# Mutating a nanobody against a DUF5615 domain-containing protein

The target is a bacterial DUF5615 domain-containing protein. Its site combines helical surface with neighbouring strands and loops, offering aromatic, aliphatic and charged side chains.

Target sequence: MLALYLDEDSMDQSLVAALRARGVDVITATEAGMLGRSDSEQLDYATGQGRMLYTFNRGDFYRLHTQYLTEGKSHRGIILAPQQRYSIGEQLRQILDLISVKTIEQMENNVEFIKG

Starting nanobody: QVQLVESGGGLVRPGGSLRLSCAASGSTSGIAEMGWYRQAPGKQRELVARILITGVTNYADSVKGRFTISRDNAKNAVYLQMNSLKPEDTAVYYCNAAVLGPDIGEYWGQGTQVTVSS

Here is the predicted structure of the unmutated complex.
């Protein structure tokens, strides 16, 4: 099963608890000691842990993704979600649907947009 | 909002060639990446090739050396030249664009069928 890293803005306590109750392996920026770290430091941390990064900061992380492709640098996948569009229950369902159909290979060096 | 329209699919014999085209229209100034994905019956959609606005390209291993992605920035179009086609290349091919700015998101065309059969 794909493992997640949730950045500072996406690590809602109710979402984290719901994901873990469904058996999803989740670590948050707080738990990882990554609060206040740059986007690239967080992506590199998640990558080193074998984790996809889940974020509401779609623009900045998409640009970072394209920079990594240009530089030949790798990551384990980024999930780009809209902030304030979904309830916690809907966020959970969208994440579970994605991880149920995507493989580690499909997510490596790729982004996935959570759709409205 | 970005609209993507594919063309150029069809039926071809093994070893043949096809050239797919995808034209983007609408709010195209924010396009950061365009690419091609394909989906065969009963399979998941998979990346075939992508090209960043910078010109950097990336290909699936299964098509390297046979397919070439290119773009025409003046026309907001991307092309996929598919050579040495094999039956396993049979799929619906979808154009994709990743957009930044106010219309941030991922946009898809309706797909064009490619069938490689003797």
């Amino acid at each position: 099963m794909l493992a997640l890293y949730l950045d500072e803005d996406s690590m809602d306590q109710s979402l984290v608890a719901a994901l873990r109750a469904r058996g999803v392996d989740v670590i948050t920026a707080t738990e990882a000691g990554m609060l206040g770290r740059s986007d690239s430091e967080q992506l590199d941390y998640a990558t080193g842990q074998g984790r996809m990064l889940y974020t509401f900061n779609r623009g900045d992380f998409y640009r970072l993704h394209t920079q990594y492709l240009t530089e030949g640098k790798s990551h384990r996948g980024i999930i780009l979600a809209p902030q304030q569009r979904y309830s916690i229950g809907e966020q959970l369902r969208q994440i579970l649907d994605l991880i149920s159909v995507k493989t580690i290979e499909q997510m490596e060096n790729n982004v996935e947009f959570i759709k409205g | 909002q970005v609209q993507l329209v594919e063309s150029g699919g069809g039926l071809v014999r093994p070893g043949g060639s096809l050239r797919l085209s995808c034209a983007a229209s609408g709010s195209t100034s924010g396009i950061a990446e365009m690419g091609w994905y394909r989906q065969a019956p009963g399979k998941q959609r998979e990346l075939v090739a992508r090209i960043l606005i910078t010109g950097v390209t990336n290909y699936a291993d299964s098509v390297k050396g046979r397919f070439t992605i290119s773009r025409d920035n003046a026309k907001n179009a991307v092309y996929l030249q598919m050579n040495s086609l094999k039956p396993e290349d049979t799929a619906v091919y979808y154009c994709n664009a990743a957009v930044l700015g106010p219309d941030i998101g991922e946009y898809w065309g309706q797909g064009t069928q490619v069938t490689v059969s003797s």

All structures and binding outcomes here come from computation, not measurement. Numbering runs sequentially along each chain, without an antibody numbering scheme. Each candidate is made from and compared with the reference, the best design so far.

## A to I at position 98

Is this CDR3 mutation expected to enhance or reduce affinity?

Result: It is expected to enhance affinity, and the candidate becomes the reference.

The binder's A98 touches only target Y62, whereas isoleucine reaches both Y62 and F113. Binder I104 also gains contact with both rings, suggesting a better-filled hydrophobic cluster. That apparently outweighs the loss of hydrogen bonds from framework Q44 to target V101 and Q106.

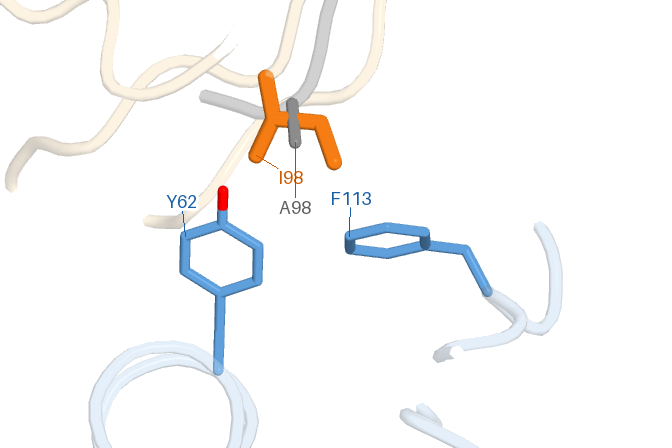
A to I at position 98 beside target Y62 and F113, with the old side chain gray, the new one orange and target residues blue. These views use one predicted model apiece and draw its polar contacts as dashes; a bond that most other predictions lack is treated as absent in the text.

## E to D at position 33, L to M at 52, D to S at 103

Would these mutations be worth keeping for binding?

Result: No, predicted binding declines sharply.

In the reference, binder E33 in CDR1 hydrogen-bonds to target Y62, L52 in CDR2 rests against target T66 and L69, and D103 in CDR3 grazes target R58. The candidate has no reliable modelled placement. A shorter aspartate might miss Y62, but no single mutation can be blamed.

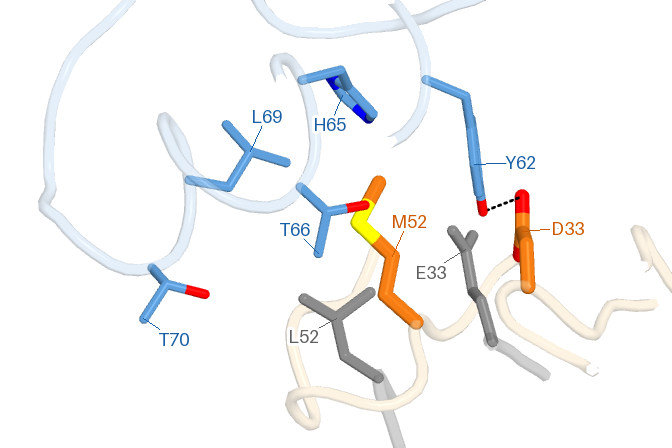
L to M at position 52 and E to D at 33, with target Y62, H65, T66, L69 and T70.

## V to E at position 56, I to Y at 98, E to F at 106

Claim: this candidate and the reference bind about equally. True or false?

Result: False; the candidate is predicted to bind far worse.

Its position on the target is uncertain. Glutamate puts a charge where CDR2's V56 meets target T70. Two large rings replace CDR3 side chains that already touch target F113, and may crowd that patch.

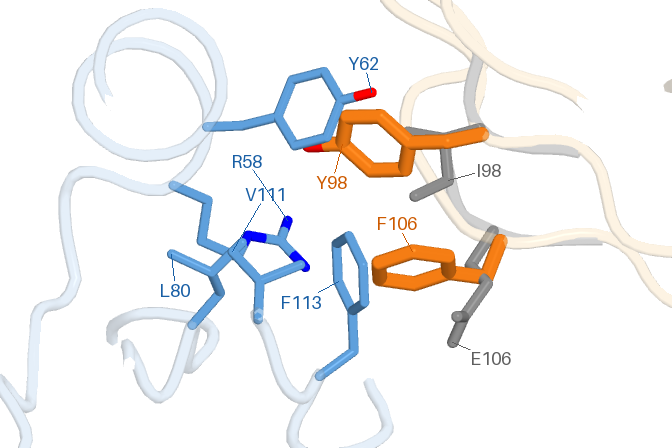
I to Y at position 98 and E to F at 106, overlaid on the reference pose near target Y62 and F113.

## I to V at position 104

Is this candidate likely to gain or lose affinity?

Result: It is predicted to lose affinity, so isoleucine stays.

Binder I104 lies against target R58, Y62 and F113. Valine, one carbon smaller, keeps R58 and F113 but misses Y62, and binder A32 loses that ring too. Thinner packing around Y62 is a plausible cause.

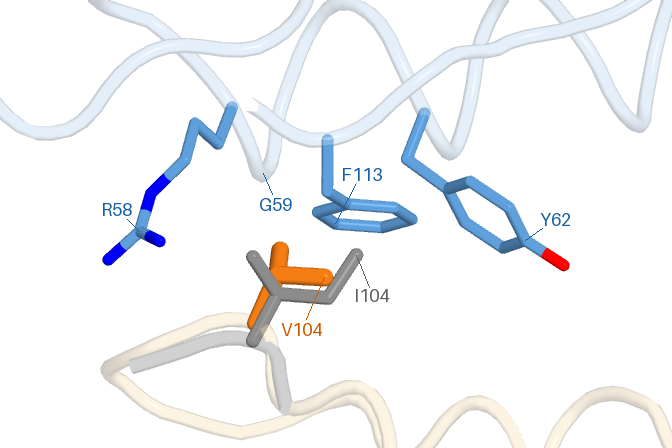
I to V at position 104, with target R58, G59, Y62 and F113.

## A to L at position 32, I to A at 98, G to S at 105

Is this candidate worth pursuing for binding?

Result: No, its computed binding is much weaker.

Binder L32 touches target Y62 just as alanine does, and neither residue at 105 makes a lasting contact. Alanine at 98 gives up target F113, while binder L100 loses Y62. Undoing the earlier gain at 98 probably contributes, though it may not explain the whole drop.

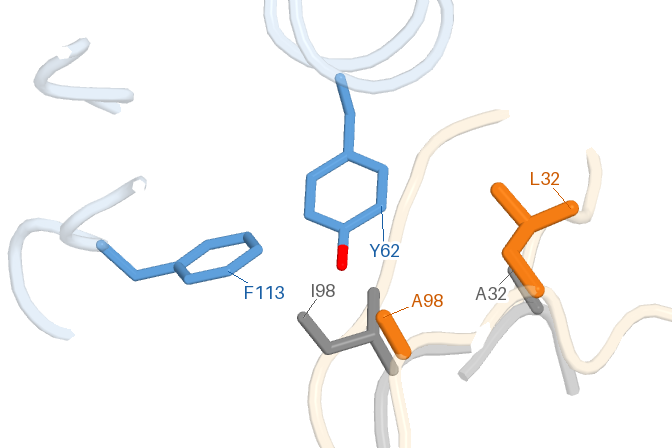
I to A at position 98 and A to L at 32, with target Y62 and F113.

## I to F at position 98, I to F at 104, E to Q at 106

Should these CDR3 mutations enhance or reduce affinity?

Result: They are expected to reduce it greatly.

No convincing complex emerges. All three original side chains touch target F113, and both isoleucines also touch Y62. Two rigid phenyl rings may be too bulky for that shared space.

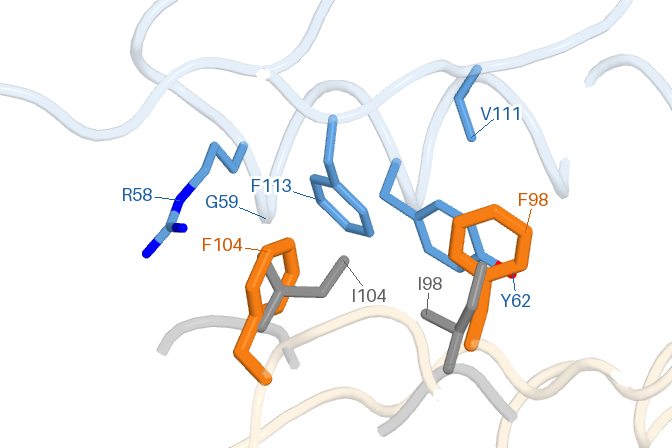
I to F at positions 104 and 98, near target R58, Y62 and F113.

## A to N at position 32, I to V at 104, E to Q at 106

If adopted, would this set be worth keeping?

Result: Yes, predicted binding improves, making this the new reference.

Binder N32 keeps alanine's contact with target Y62 and adds a hydrogen bond to it. V104 now touches target R58, Y62 and F113, and its backbone hydrogen-bonds to R58. Binder Q106 still lies against F113, without glutamate's charge. Since valine alone is unfavorable, the gain presumably depends on one or both accompanying mutations.

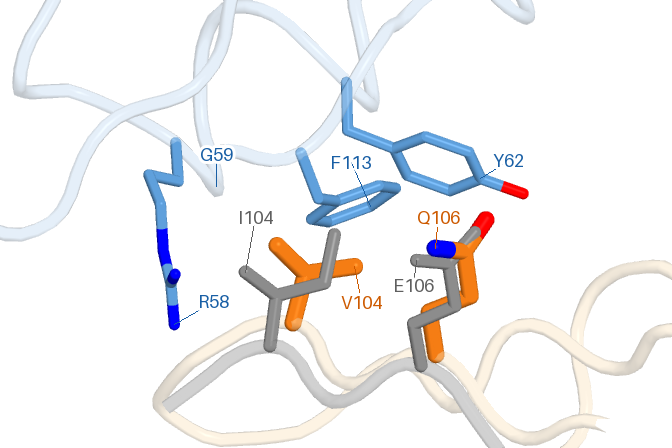
I to V at position 104 and E to Q at 106, with target R58, G59, Y62 and F113.

## L to S at position 52, L to I at 100, D to K at 103

True or false: these mutations leave binding about equal?

Result: False; modelled binding is far worse.

The candidate cannot be placed with confidence. Serine removes the hydrophobic bulk that meets target T66 and L69, and isoleucine reshapes the side chain against target Y62 and R63. Binder D103 forms a salt bridge with target R58 in the reference, so lysine could turn attraction into repulsion.

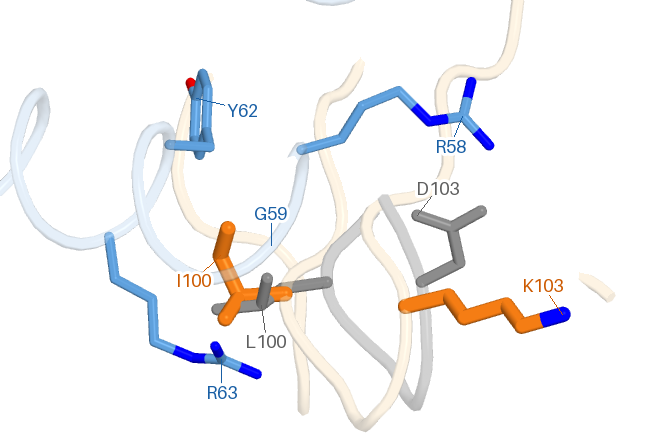
L to I at position 100 and D to K at 103, with target R58, G59, Y62 and R63.

## E to Q at position 33, V to I at 56, G to S at 101

Does this candidate stand to gain or lose affinity?

Result: A large loss is predicted.

The mutations look mild, yet the modelled pose is unreliable. In the reference, binder E33 hydrogen-bonds to target Y62, V56 touches target T70, and G101's backbone bonds to target R63. These contacts do not reveal which change matters.

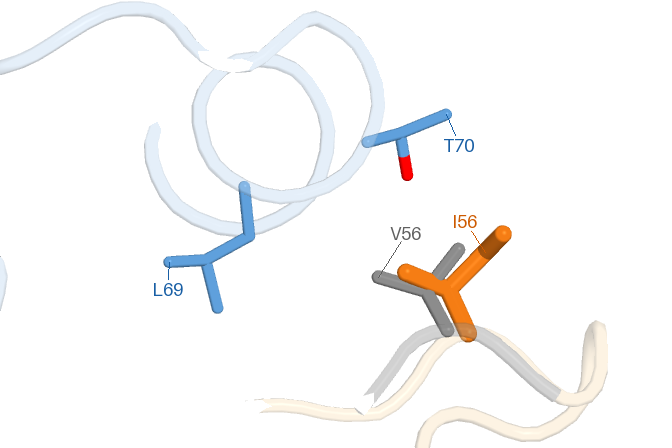
V to I at position 56, with target L69 and T70.

## V to L at position 56, L to E at 100, V to E at 104

Does this combination merit pursuing for binding?

Result: No, it is expected to bind much more weakly.

Binder L56 adds target L69 to its contact with T70. E100 forms a salt bridge with target R63, and E104 with target R58. However, position 104 loses Y62, F113 and its backbone hydrogen bond, and binder R50 loses its bond to target N110. Salt bridges, which compete with water, seem a poor exchange for hydrophobic packing here.

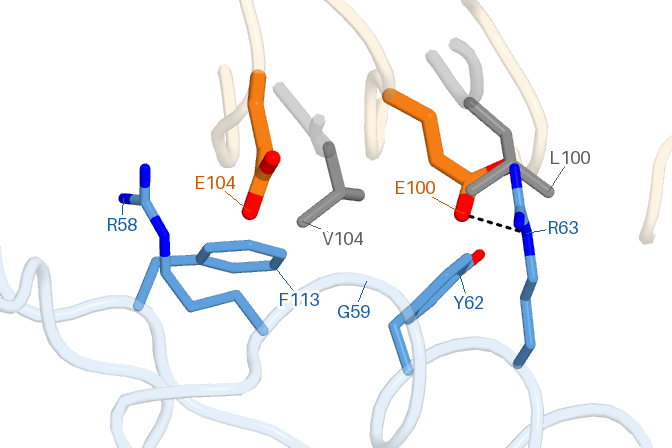
V to E at position 104 and L to E at 100, near target R58, Y62, R63 and F113.

## N to L at position 32, V to I at 104, Q to E at 106

Are these mutations expected to be affinity-enhancing or affinity-reducing?

Result: They are expected to be strongly reducing.

No dependable pose is found. Leucine cannot make binder N32's side-chain hydrogen bond to target Y62. The other two mutations restore residues beside target F113, so this candidate differs from the first one only by leucine replacing alanine at 32. That points to leucine as a poor fit.

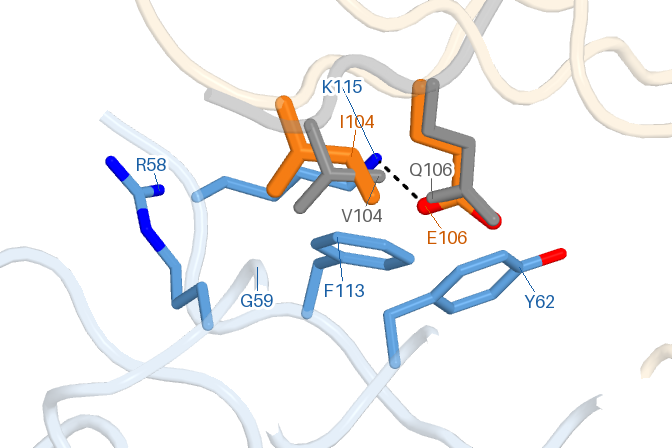
V to I at position 104 and Q to E at 106, near target R58, Y62, F113 and K115.

## I to V at position 98, L to I at 100, G to L at 101

Would adopting these CDR3 mutations pay off in binding?

Result: Not especially; predicted binding barely changes, and the reference stands.

Binder V98 still reaches target Y62 and F113. I100 keeps Y62 but loses target R63, and L101 lacks glycine's backbone bond to R63. Those R63 contacts appear dispensable while both rings stay covered.

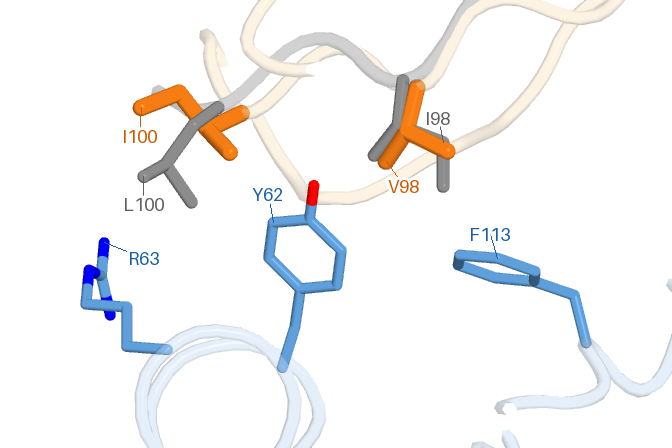
I to V at position 98 and L to I at 100, with target Y62, R63 and F113.

## T to V at position 54, N to S at 58, G to S at 105

Claim: this candidate binds about as well as the reference. True or false?

Result: False; it is predicted to bind better and becomes the reference.

In CDR2, V54 brushes target T70, where threonine has no stable contact, and binder S58 skims target L69 as asparagine does. S105 makes no lasting contact. Binder R50 regains a hydrogen bond to the backbone of target N109. The mutated residues' contacts hardly explain the gain, which may be indirect.

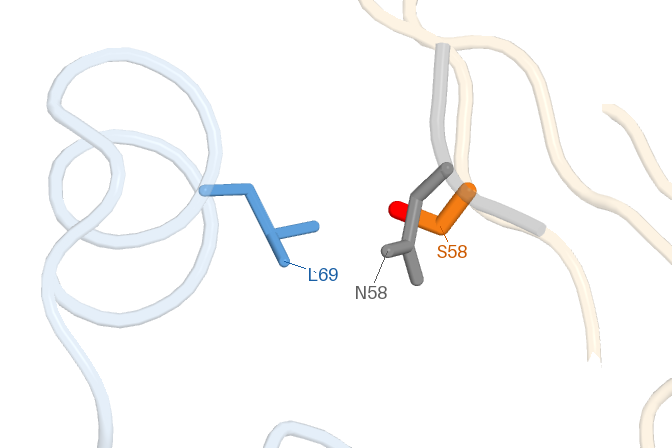
N to S at binder position 58, with target L69.

## R to K at position 50, L to F at 52, Q to S at 106

Is a gain or a loss of affinity more likely?

Result: A steep loss is predicted.

The complex is too uncertain to show new contacts. Binder R50 touches target L69 and hydrogen-bonds to N109 and N110, an arrangement lysine's single amino group may not reproduce. Phenylalanine could crowd target T66 and L69, while serine offers target F113 less surface.

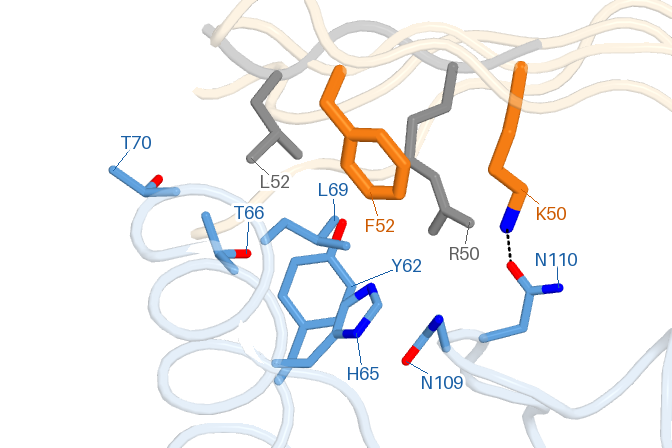
L to F at position 52 and R to K at 50, near target T66, L69, N109 and N110.

## V to F at position 104

Is this candidate worth taking forward for binding?

Result: No, computed binding is far worse.

Phenylalanine keeps valine's packing with target R58, Y62 and F113 and adds G59, but loses the backbone bond to R58. Binder N32 stops packing against Y62, and R50 loses target L69 and N109. Despite some new contacts elsewhere, the larger ring seems to push the interface out of alignment.

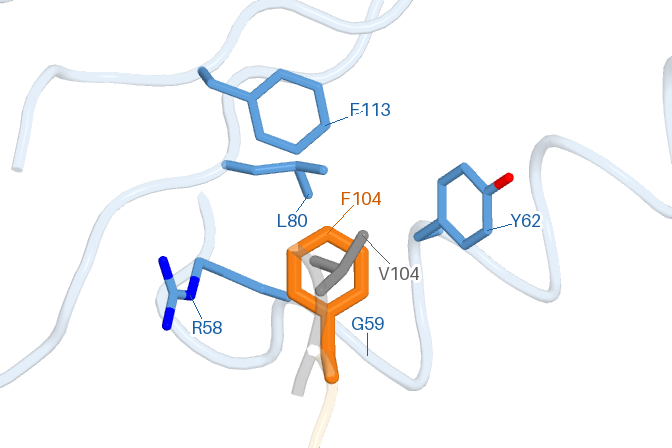
V to F at position 104, with target R58, G59, Y62, L80 and F113.

## R to Y at position 50, D to E at 103, V to P at 104

Would this set enhance or reduce affinity?

Result: It is expected to reduce affinity markedly.

Binder Y50 keeps target L69 and N109 but loses N110, and E103 preserves the salt bridge with target R58. P104 retains valine's packing but, having no backbone NH, cannot donate a hydrogen bond, and the backbone bond to R58 disappears. Binder V56 also loses target T70. Any of these losses could contribute.

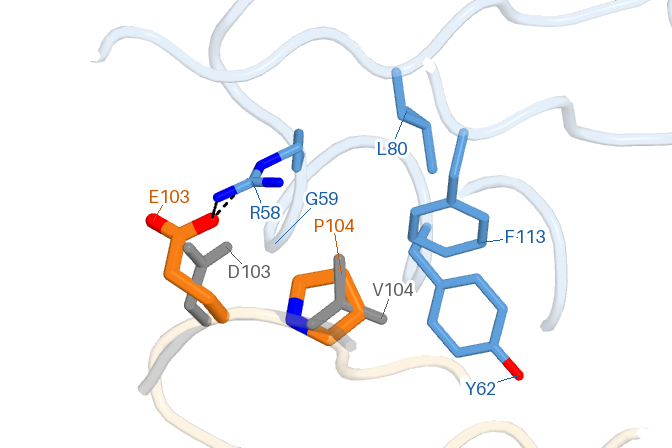
V to P at position 104 and D to E at 103, near target R58, Y62 and F113.

## R to G at position 50, V to R at 54, I to L at 98

Are these mutations worth keeping for binding?

Result: No, predicted binding falls a long way.

The candidate has no trustworthy placement. Glycine removes the side chain that reaches target L69, N109 and N110. Arginine adds bulk and charge near target T70, and leucine shifts the branch point beside target Y62 and F113. Their effects cannot be separated.

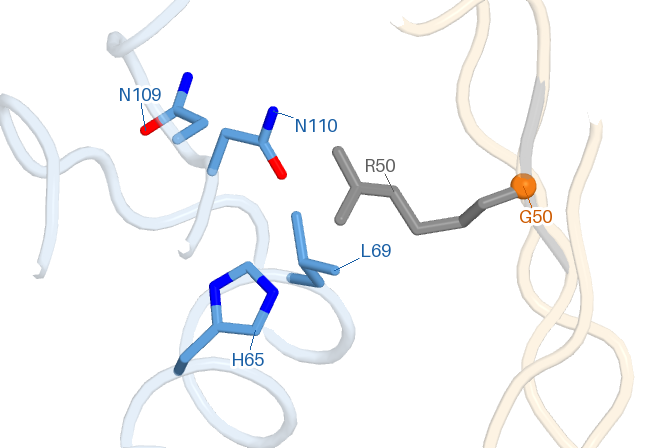
R to G at position 50, overlaid on the reference pose with target H65, L69, N109 and N110.

## The best design

The best design carries A to N at position 32, T to V at 54, N to S at 58, A to I at 98, I to V at 104, G to S at 105 and E to Q at 106. Its interface is confidently modelled, and it is predicted to bind far better than the start.

Final sequence: QVQLVESGGGLVRPGGSLRLSCAASGSTSGINEMGWYRQAPGKQRELVARILIVGVTSYADSVKGRFTISRDNAKNAVYLQMNSLKPEDTAVYYCNAIVLGPDVSQYWGQGTQVTVSS

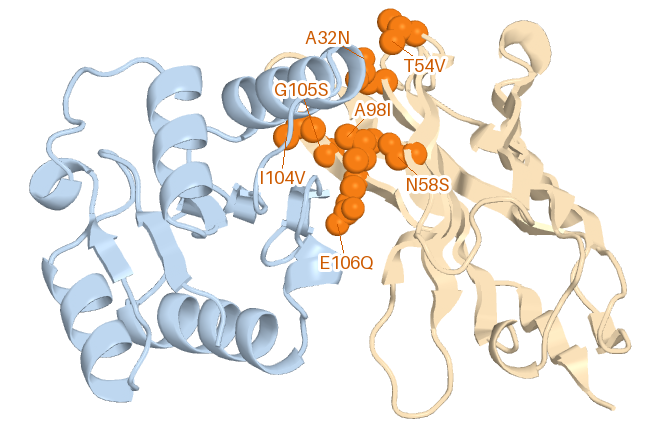
The whole final complex, target pale blue and binder pale orange, with side chains that differ from the start as orange spheres.

## What this target wants

The predictions favor covering target Y62 and F113 with medium-sized aliphatic side chains: isoleucine or perhaps valine at binder position 98, leucine or perhaps isoleucine at 100, and valine at 104 when accompanied by N32 and Q106. Around this core, binder N32 and E33 hydrogen-bond to Y62, and acidic D103 pairs with target R58.

In CDR2, they favor keeping R50 for target N109 and N110, with hydrophobic L52 and V56 against the helix bearing T66, L69 and T70, although these positions are only mutated in combinations.

They disfavor leucine at 32, phenylalanine at 104 and, less certainly, aromatic rings at 98, proline at 104 and charges that replace hydrophobic packing.